Designing a minibinder for a schistosome HORMA domain protein

How does a small helical protein grip a surface where greasy side chains lie among charged ones? It has to cover the nonpolar atoms while leaving each nearby charge either a partner or access to water. That is the problem posed by this site on a HORMA domain-containing protein from Schistosomatidae.

The target sequence: MQNRQVRLDVGNLISDFIESVIHLYLYERNVYPRASSTDFVIFGLHLKIFSNPEVKEYIFNCVESLRPQLSEISEFRIVIKSIPTDSSAESKPIESLVIRFDKLTEEFIQRDICFSVLQEYFATALIRLKMLDSTLPPLEFETTWEPWVRFSSSSYRNENPTMSWNLMSSDNDGDSRSGSIFPIKSFHTQDIQMQVFLLQY

The starting 78-residue minibinder: SEEEEDAAALATVSPEDRAEFERLLAELEQALKEKKYEEVQRLMDKIEEIFDRVSPPAARAMIKLLRAVVDKVKAERQ

Co-folded model of the target and the binder:
Amino acid sequence: MQNRQVRLDVGNLISDFIESVIHLYLYERNVYPRASSTDFVIFGLHLKIFSNPEVKEYIFNCVESLRPQLSEISEFRIVIKSIPTDSSAESKPIESLVIRFDKLTEEFIQRDICFSVLQEYFATALIRLKMLDSTLPPLEFETTWEPWVRFSSSSYRNENPTMSWNLMSSDNDGDSRSGSIFPIKSFHTQDIQMQVFLLQY
Amino acid sequence: SEEEEDAAALATVSPEDRAEFERLLAELEQALKEKKYEEVQRLMDKIEEIFDRVSPPAARAMIKLLRAVVDKVKAERQ
Repeated sequence: MQNRQVRLDVGNLISDFIESVIHLYLYERNVYPRASSTDFVIFGLHLKIFSNPEVKEYIFNCVESLRPQLSEISEFRIVIKSIPTDSSAESKPIESLVIRFDKLTEEFIQRDICFSVLQEYFATALIRLKMLDSTLPPLEFETTWEPWVRFSSSSYRNENPTMSWNLMSSDNDGDSRSGSIFPIKSFHTQDIQMQVFLLQY
Repeated sequence: SEEEEDAAALATVSPEDRAEFERLLAELEQALKEKKYEEVQRLMDKIEEIFDRVSPPAARAMIKLLRAVVDKVKAERQ
């Protein structure tokens, strides 16, 4: 994980948050083995990040592909899928962590971090995520994950299909149909509205 | 040092808010041990209300204390 805060703009701060959320959620839900995680300090917190270079690079590349499009996305999901023990069953989504965005403008994203409450809001969201394995039952299956992205406009910005995430339709892809929603944190400021919640299928 | 800055920032917090914060942390620790998701979220909402009425340096210092409680419970569980 790289600390993008060296450039000190809001876009890098949001990108660091998304990357931290991916590492933390996957760690708390045991999607990857915990044995080779290392400590990393971000947002004033000690987080476990995965040390496997292939995992780190995959997560980093996912977030870097989002960075230039932050003003155009409405939703990012970390979708956990089951891996069946035999080949007769298909892998299915079982849980996801959802980050919804609203009111992000390109001007805000390019703004220097001067006085932003975002760091504190992101820290408290990450602390709430650290509590997941204390309050939720463990996933009983071997699992994998994949990122899903929804764009806020139907004109979509699929400029290069080599991105490391799956494109969702602009419709509400089954959220209201697919089970339980567990709120984690909502951010409502004059510059950004953001929601983080768990979706269990 | 960072520890001295945190202590100075916490010293600016009213005795009432400090007492409430410490009480909420103790309740949070217990709710985590009992795996009560909704109670944990309710307690976090109350803790964050304190953060909104203290100085930013005090809130940052309190966030470190909050994280330490969560990490303590997670370590003891495993």

All structures and binding outcomes here are computed, and none comes from an experiment.

The binder lays its third and fourth helices against a target helix bearing T124, I127 and M131, alongside the positively charged R128 and K130. Each variant is made from, and compared with, the current lead, initially the starting design.

1. What happens with Q41E, which puts a charge on a helix 3 residue that hydrogen bonds to target R128? The mutation is predicted to weaken binding. E41 only grazes target R128 and P183, and binder L28 loses target M131. Opposite charges apparently do not guarantee a well-placed pair.

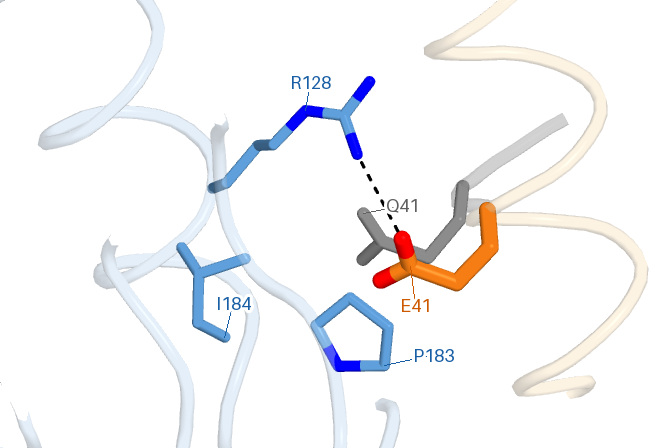
Q41E near target R128, P183 and I184, with the old side chain gray, the new one orange and target residues blue. Only one of the repeated predictions is pictured each time, with dashes for its possible hydrogen bonds; the text goes by what most predictions agree on, which may be fewer bonds.

2. Binder R77, in helix 4, rests against target S134 and hydrogen bonds to its backbone, so what does R77Q do? Predicted binding is about the same, and the current lead stays. Q77 just brushes S134, but binder Y37 and K74 gain packing against target L132 and K130, respectively, which may compensate.

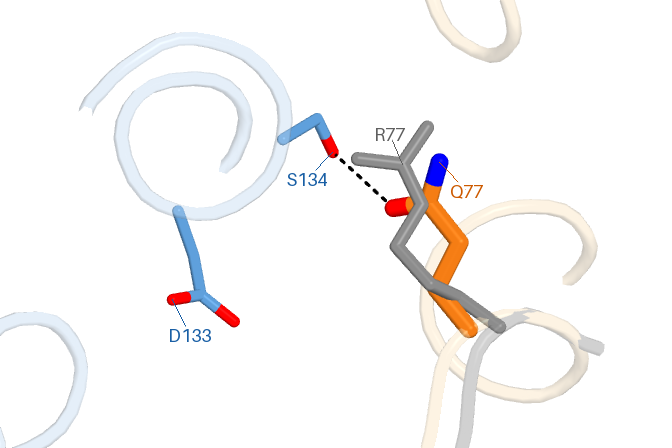
R77Q beside target D133 and S134.

3. How does M44F fare, given that this helix 3 methionine lies against target R128 and M131? It is predicted to weaken binding greatly. F44 keeps those neighbors and adds target I127, but among other changes, binder L28 and V70 lose M131. The rigid ring probably disrupts packing that flexible methionine allows.

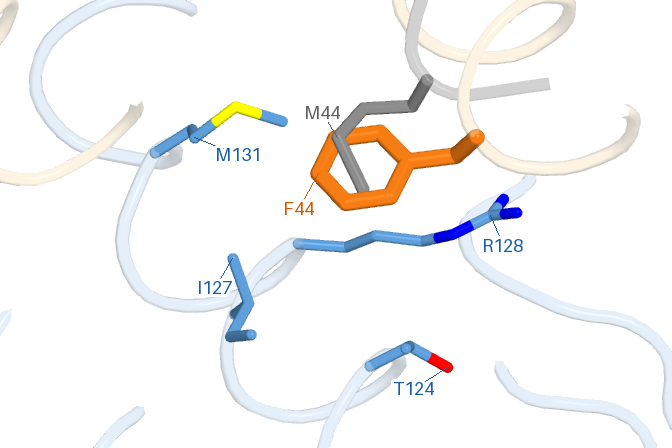
M44F among target T124, I127, R128 and M131.

4. In helix 3, E48 touches target T124 and forms salt bridges with target R128 and K185. What follows from E48L? Binding is predicted to weaken sharply. The variant cannot be placed reliably on the target, plausibly because leucine offers those positive charges no partner.

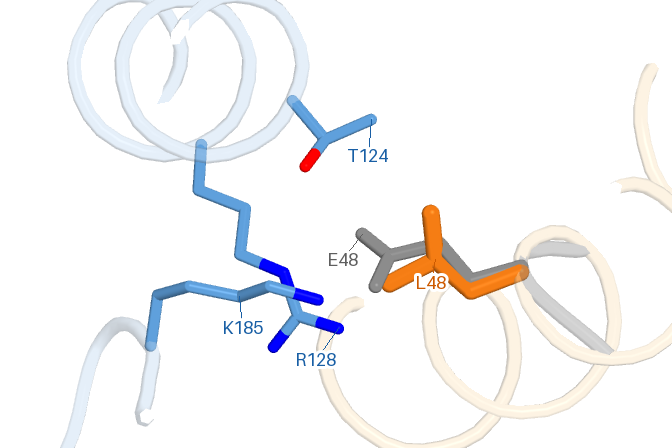
E48L laid onto the earlier design's pose, with target T124, R128 and K185.

5. What about I63Y, in helix 4, where isoleucine sits against target E120 and T124? This is predicted to weaken binding. The binder shifts, Y63 meets target I127, R128 and M131 instead, and binder L28 and L32 lose M131. Tyrosine seems too large for the original spot.

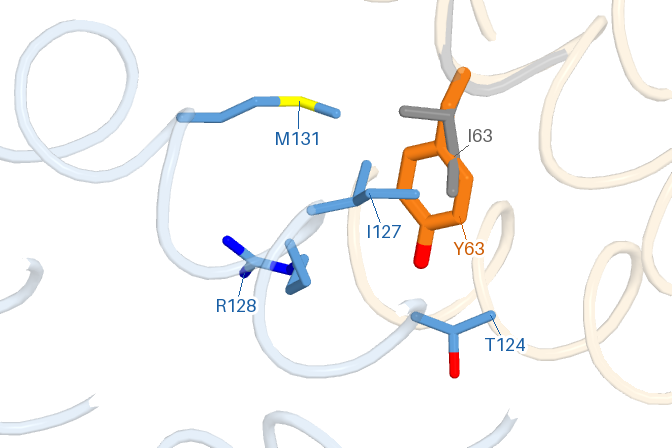
I63Y with target T124, I127, R128 and M131, the old binder laid onto the new pose.

6. Binder L28 reaches from helix 2 to target M131. Does the isomer swap L28I matter? Yes, it is predicted to weaken binding. I28 has no lasting target contact, and binder I63 loses target T124. Branching closer to the backbone may leave M131 out of reach.

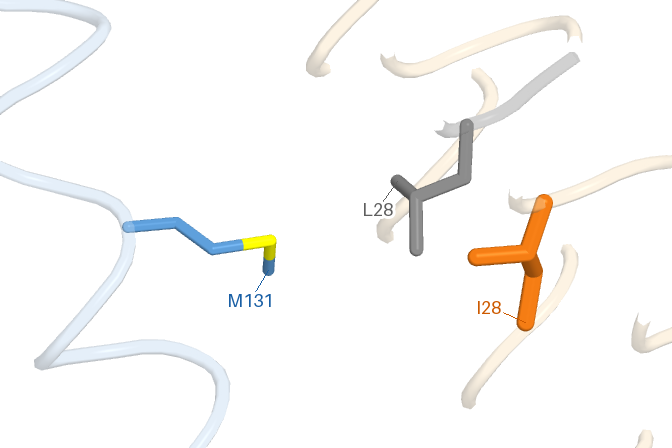
L28I with target M131.

7. How does I63P affect the helix 4 position that meets target E120 and T124? The prediction is much weaker binding. P63 only skims target T124 and I127, and the binder shifts, taking its L28 and L32 off target M131. Proline likely distorts the helix and, like tyrosine, fails to reproduce isoleucine's fit.

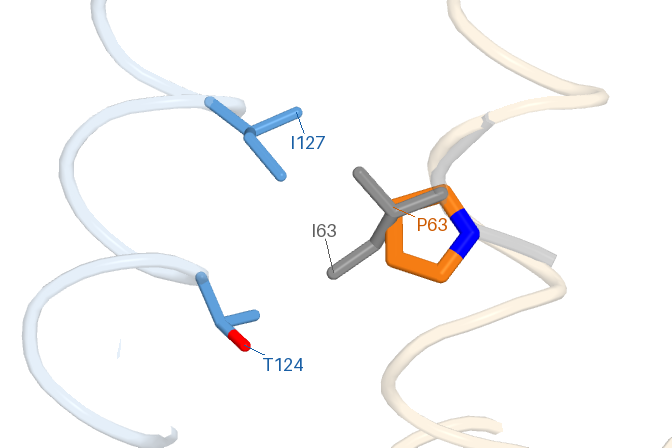
I63P with target T124 and I127, the old binder overlaid on the new pose.

8. In helix 3, D45 forms a salt bridge with target R128. What comes of neutralizing it with D45N? The mutation is predicted to strengthen binding, and this variant becomes the current lead. N45 holds R128 through a hydrogen bond, an exchange that does not itself explain the gain.

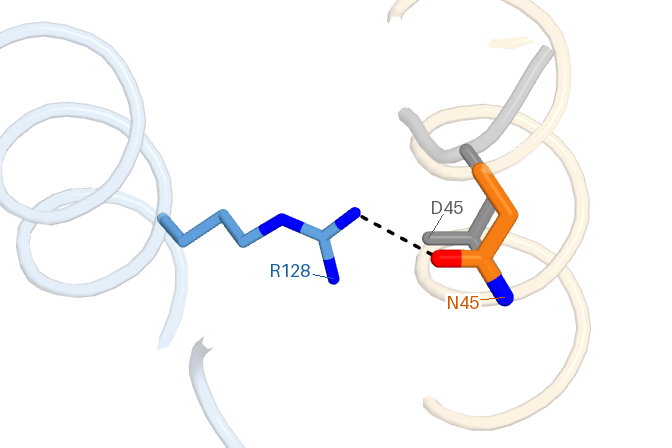
D45N beside target R128.

9. What does D71L do to a helix 4 position that pairs its charge with target K130? It is predicted to weaken binding. L71 finds no stable partner, the binder moves, and its L28 and L32 leave target M131. The salt bridge probably helps keep the helices aligned.

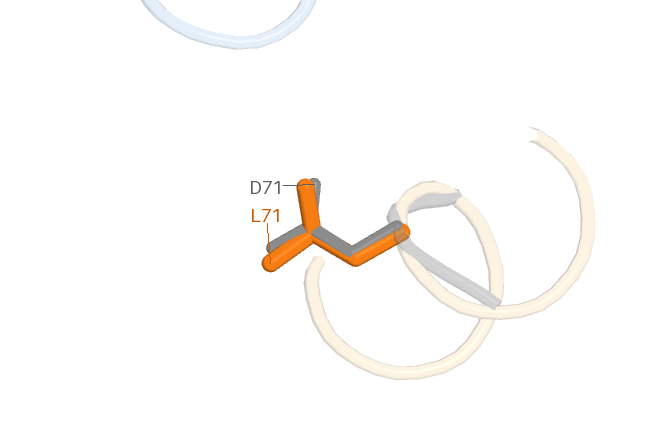
D71L, the old binder laid onto the new pose, with no target residue close enough to draw.

10. Binder R60, in helix 4, lies along target E120 in a salt bridge. What if R60E reverses its charge? Predicted binding hardly changes, and the mutation is not kept. E60 makes no consistent contact, while binder K74 gains packing against target K130. The original pair may be too exposed to water to contribute much.

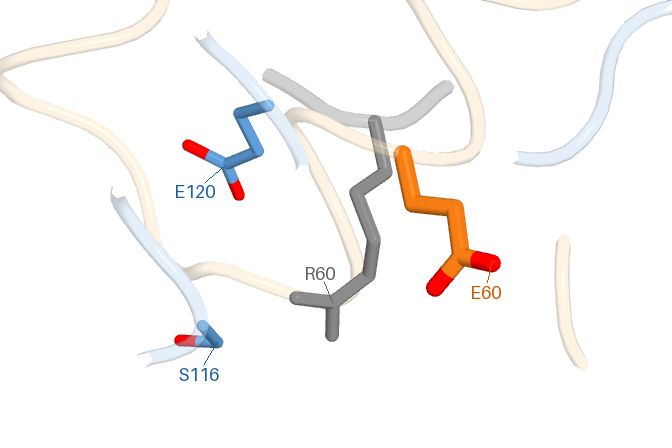
R60E with target S116 and E120.

11. In the current lead, R77 leans on target S134 from the end of helix 4, so how does R77L fare? Binding is predicted to weaken. L77 keeps no regular hold on the target. Since glutamine is tolerated here, polarity may matter more than charge.

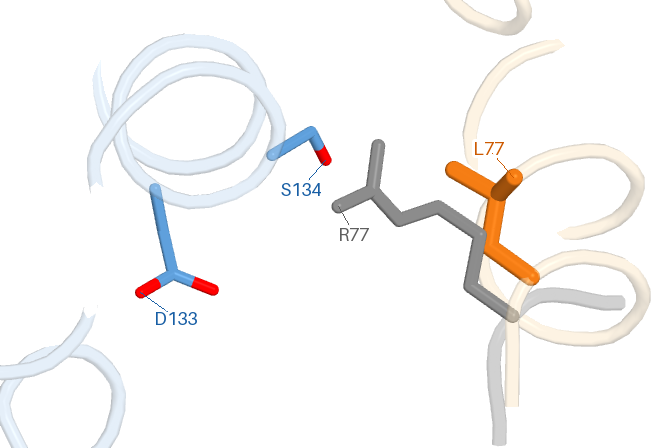
R77L near target D133 and S134.

12. V40, in helix 3, only brushes target M131 and T135. What does an extra carbon do in V40I? It is predicted to strengthen binding and joins D45N in the current lead. I40 lightly touches those residues and target S134, while binder K74 settles against target K130. Better filling of space is plausible, though the contacts say little.

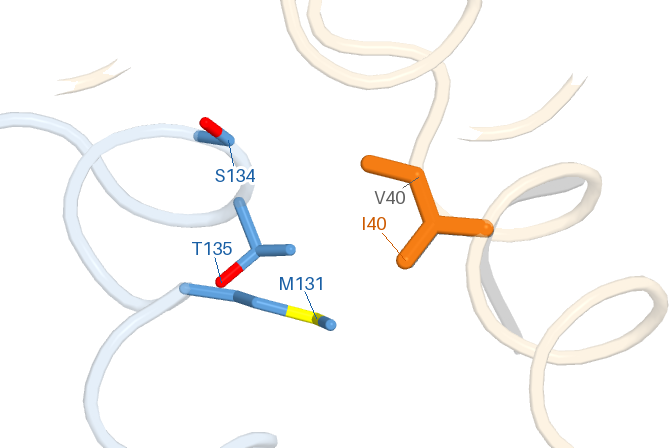
V40I with target M131, S134 and T135.

13. What happens when E48N replaces the helix 3 glutamate that contacts target T124 and bridges target R128 and K185? The variant is predicted to bind far more weakly. It adopts a different pose, with N48 hydrogen bonding to R128 and the backbone of target P183. Together with E48L, this suggests a need for glutamate's charge, its reach, or both.

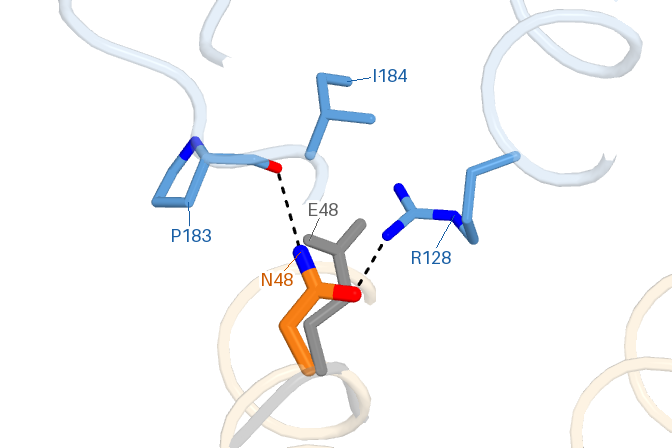
E48N with target R128, P183 and I184, the old binder superposed on the new pose.

14. Binder F51, in helix 3, presses against target T124. How does the larger ring of F51W do? It is predicted to weaken binding substantially. W51 still meets T124, but binder I63 no longer does, and binder K74 loses its packing against target K130. Tryptophan may crowd I63 away.

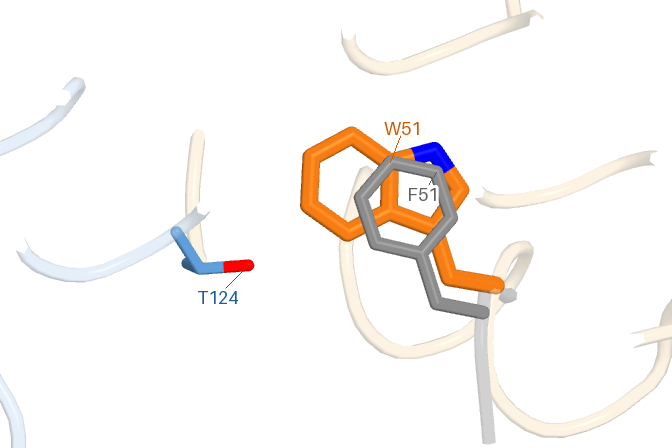
F51W beside target T124.

15. What about R67D, a charge reversal in helix 4 where arginine rests on target L45? This is predicted to strengthen binding and is carried into the current lead. D67 keeps that contact, hydrogen bonds to the backbone of target H46 and forms a salt bridge with target K130, though binder K74 stops packing there. An acid likely suits this lysine's neighborhood better than another positive charge.

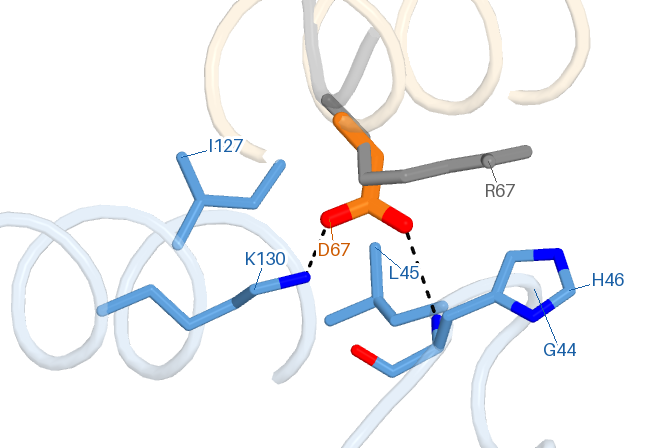
R67D among target G44, L45, H46, I127 and K130.

16. Binder N45 hydrogen bonds to target R128 from helix 3. What does the reversion N45D do now? Predicted binding is essentially unchanged, so asparagine stays. The salt bridge with R128 returns, and asparagine's earlier advantage appears to depend on the surrounding sequence.

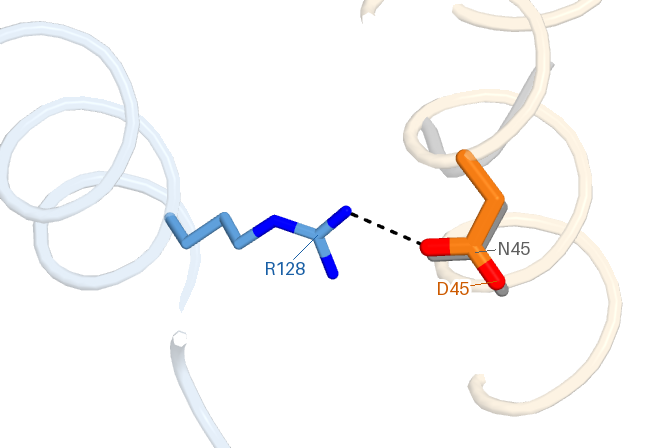
N45D beside target R128.

17. How does K64Y fare, at a helix 4 position that only grazes target G44? It is predicted neither to strengthen nor to weaken binding, and is not retained. Y64 touches G44 just as lightly, although the backbone of binder L32 gains a hydrogen bond to target S134. The position seems peripheral.

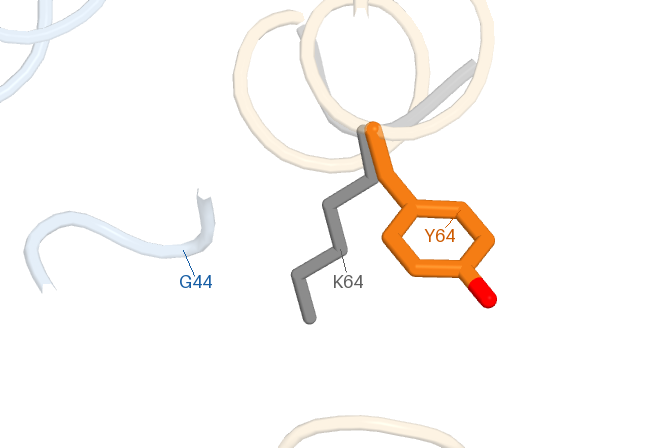
K64Y near target G44.

18. Binder L43, in helix 3, has no persistent contact with the target. What does trimming it with L43A do? Predicted binding stays about level, and the current lead stands. A43 is likewise out of contact, which may explain the tolerance, though binder I63 loses target T124.

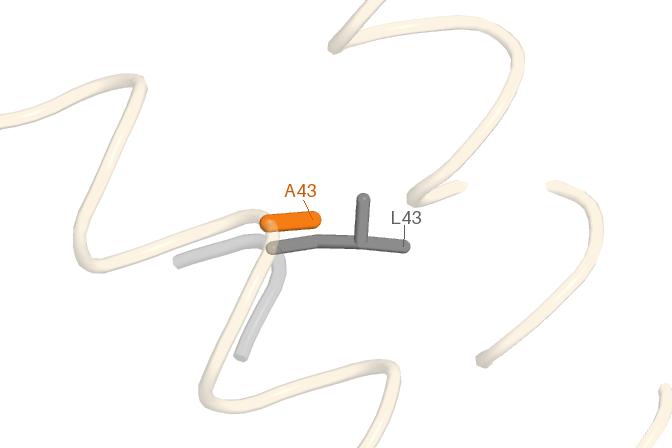
L43A, with no target residue near enough to draw.

The best design overall carries V40I, D45N and R67D, and is predicted to bind far more strongly than the start, with a confidently modelled interface.

Its sequence: SEEEEDAAALATVSPEDRAEFERLLAELEQALKEKKYEEIQRLMNKIEEIFDRVSPPAARAMIKLLDAVVDKVKAERQ

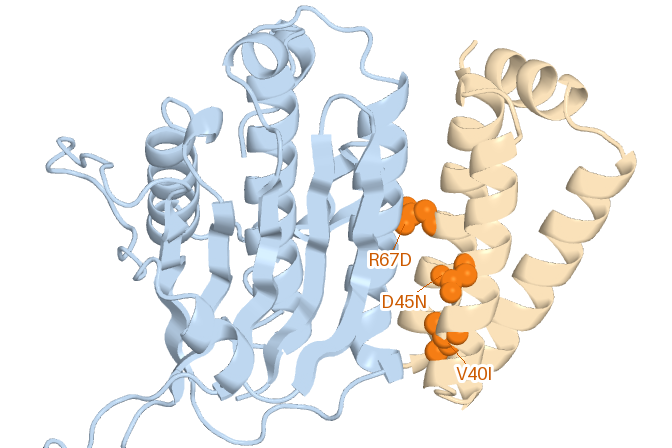
The whole final complex, with the target pale blue, the binder pale orange and side chains that differ from the start as orange spheres.

What, then, does this target want from a binder? The predictions favor acids placed to meet its positive charges: binder E48 for target R128 and K185, and binder D67 and D71 for target K130. More negative charge is not favored everywhere, since binder position 41 prefers glutamine to glutamate, and asparagine at 45 does at least as well as aspartate.

They also favor closely fitted nonpolar side chains, with binder L28, I40 and M44 around target M131, and binder F51 and I63 against target T124. Binder position 77 does best when polar, while 43, 60 and 64 tolerate the mutations tried. The changes to avoid, on these predictions, are bulkier rings at binder positions 44, 51 and 63, proline at 63, isoleucine at 28, and loss of the acid at 48 or 71.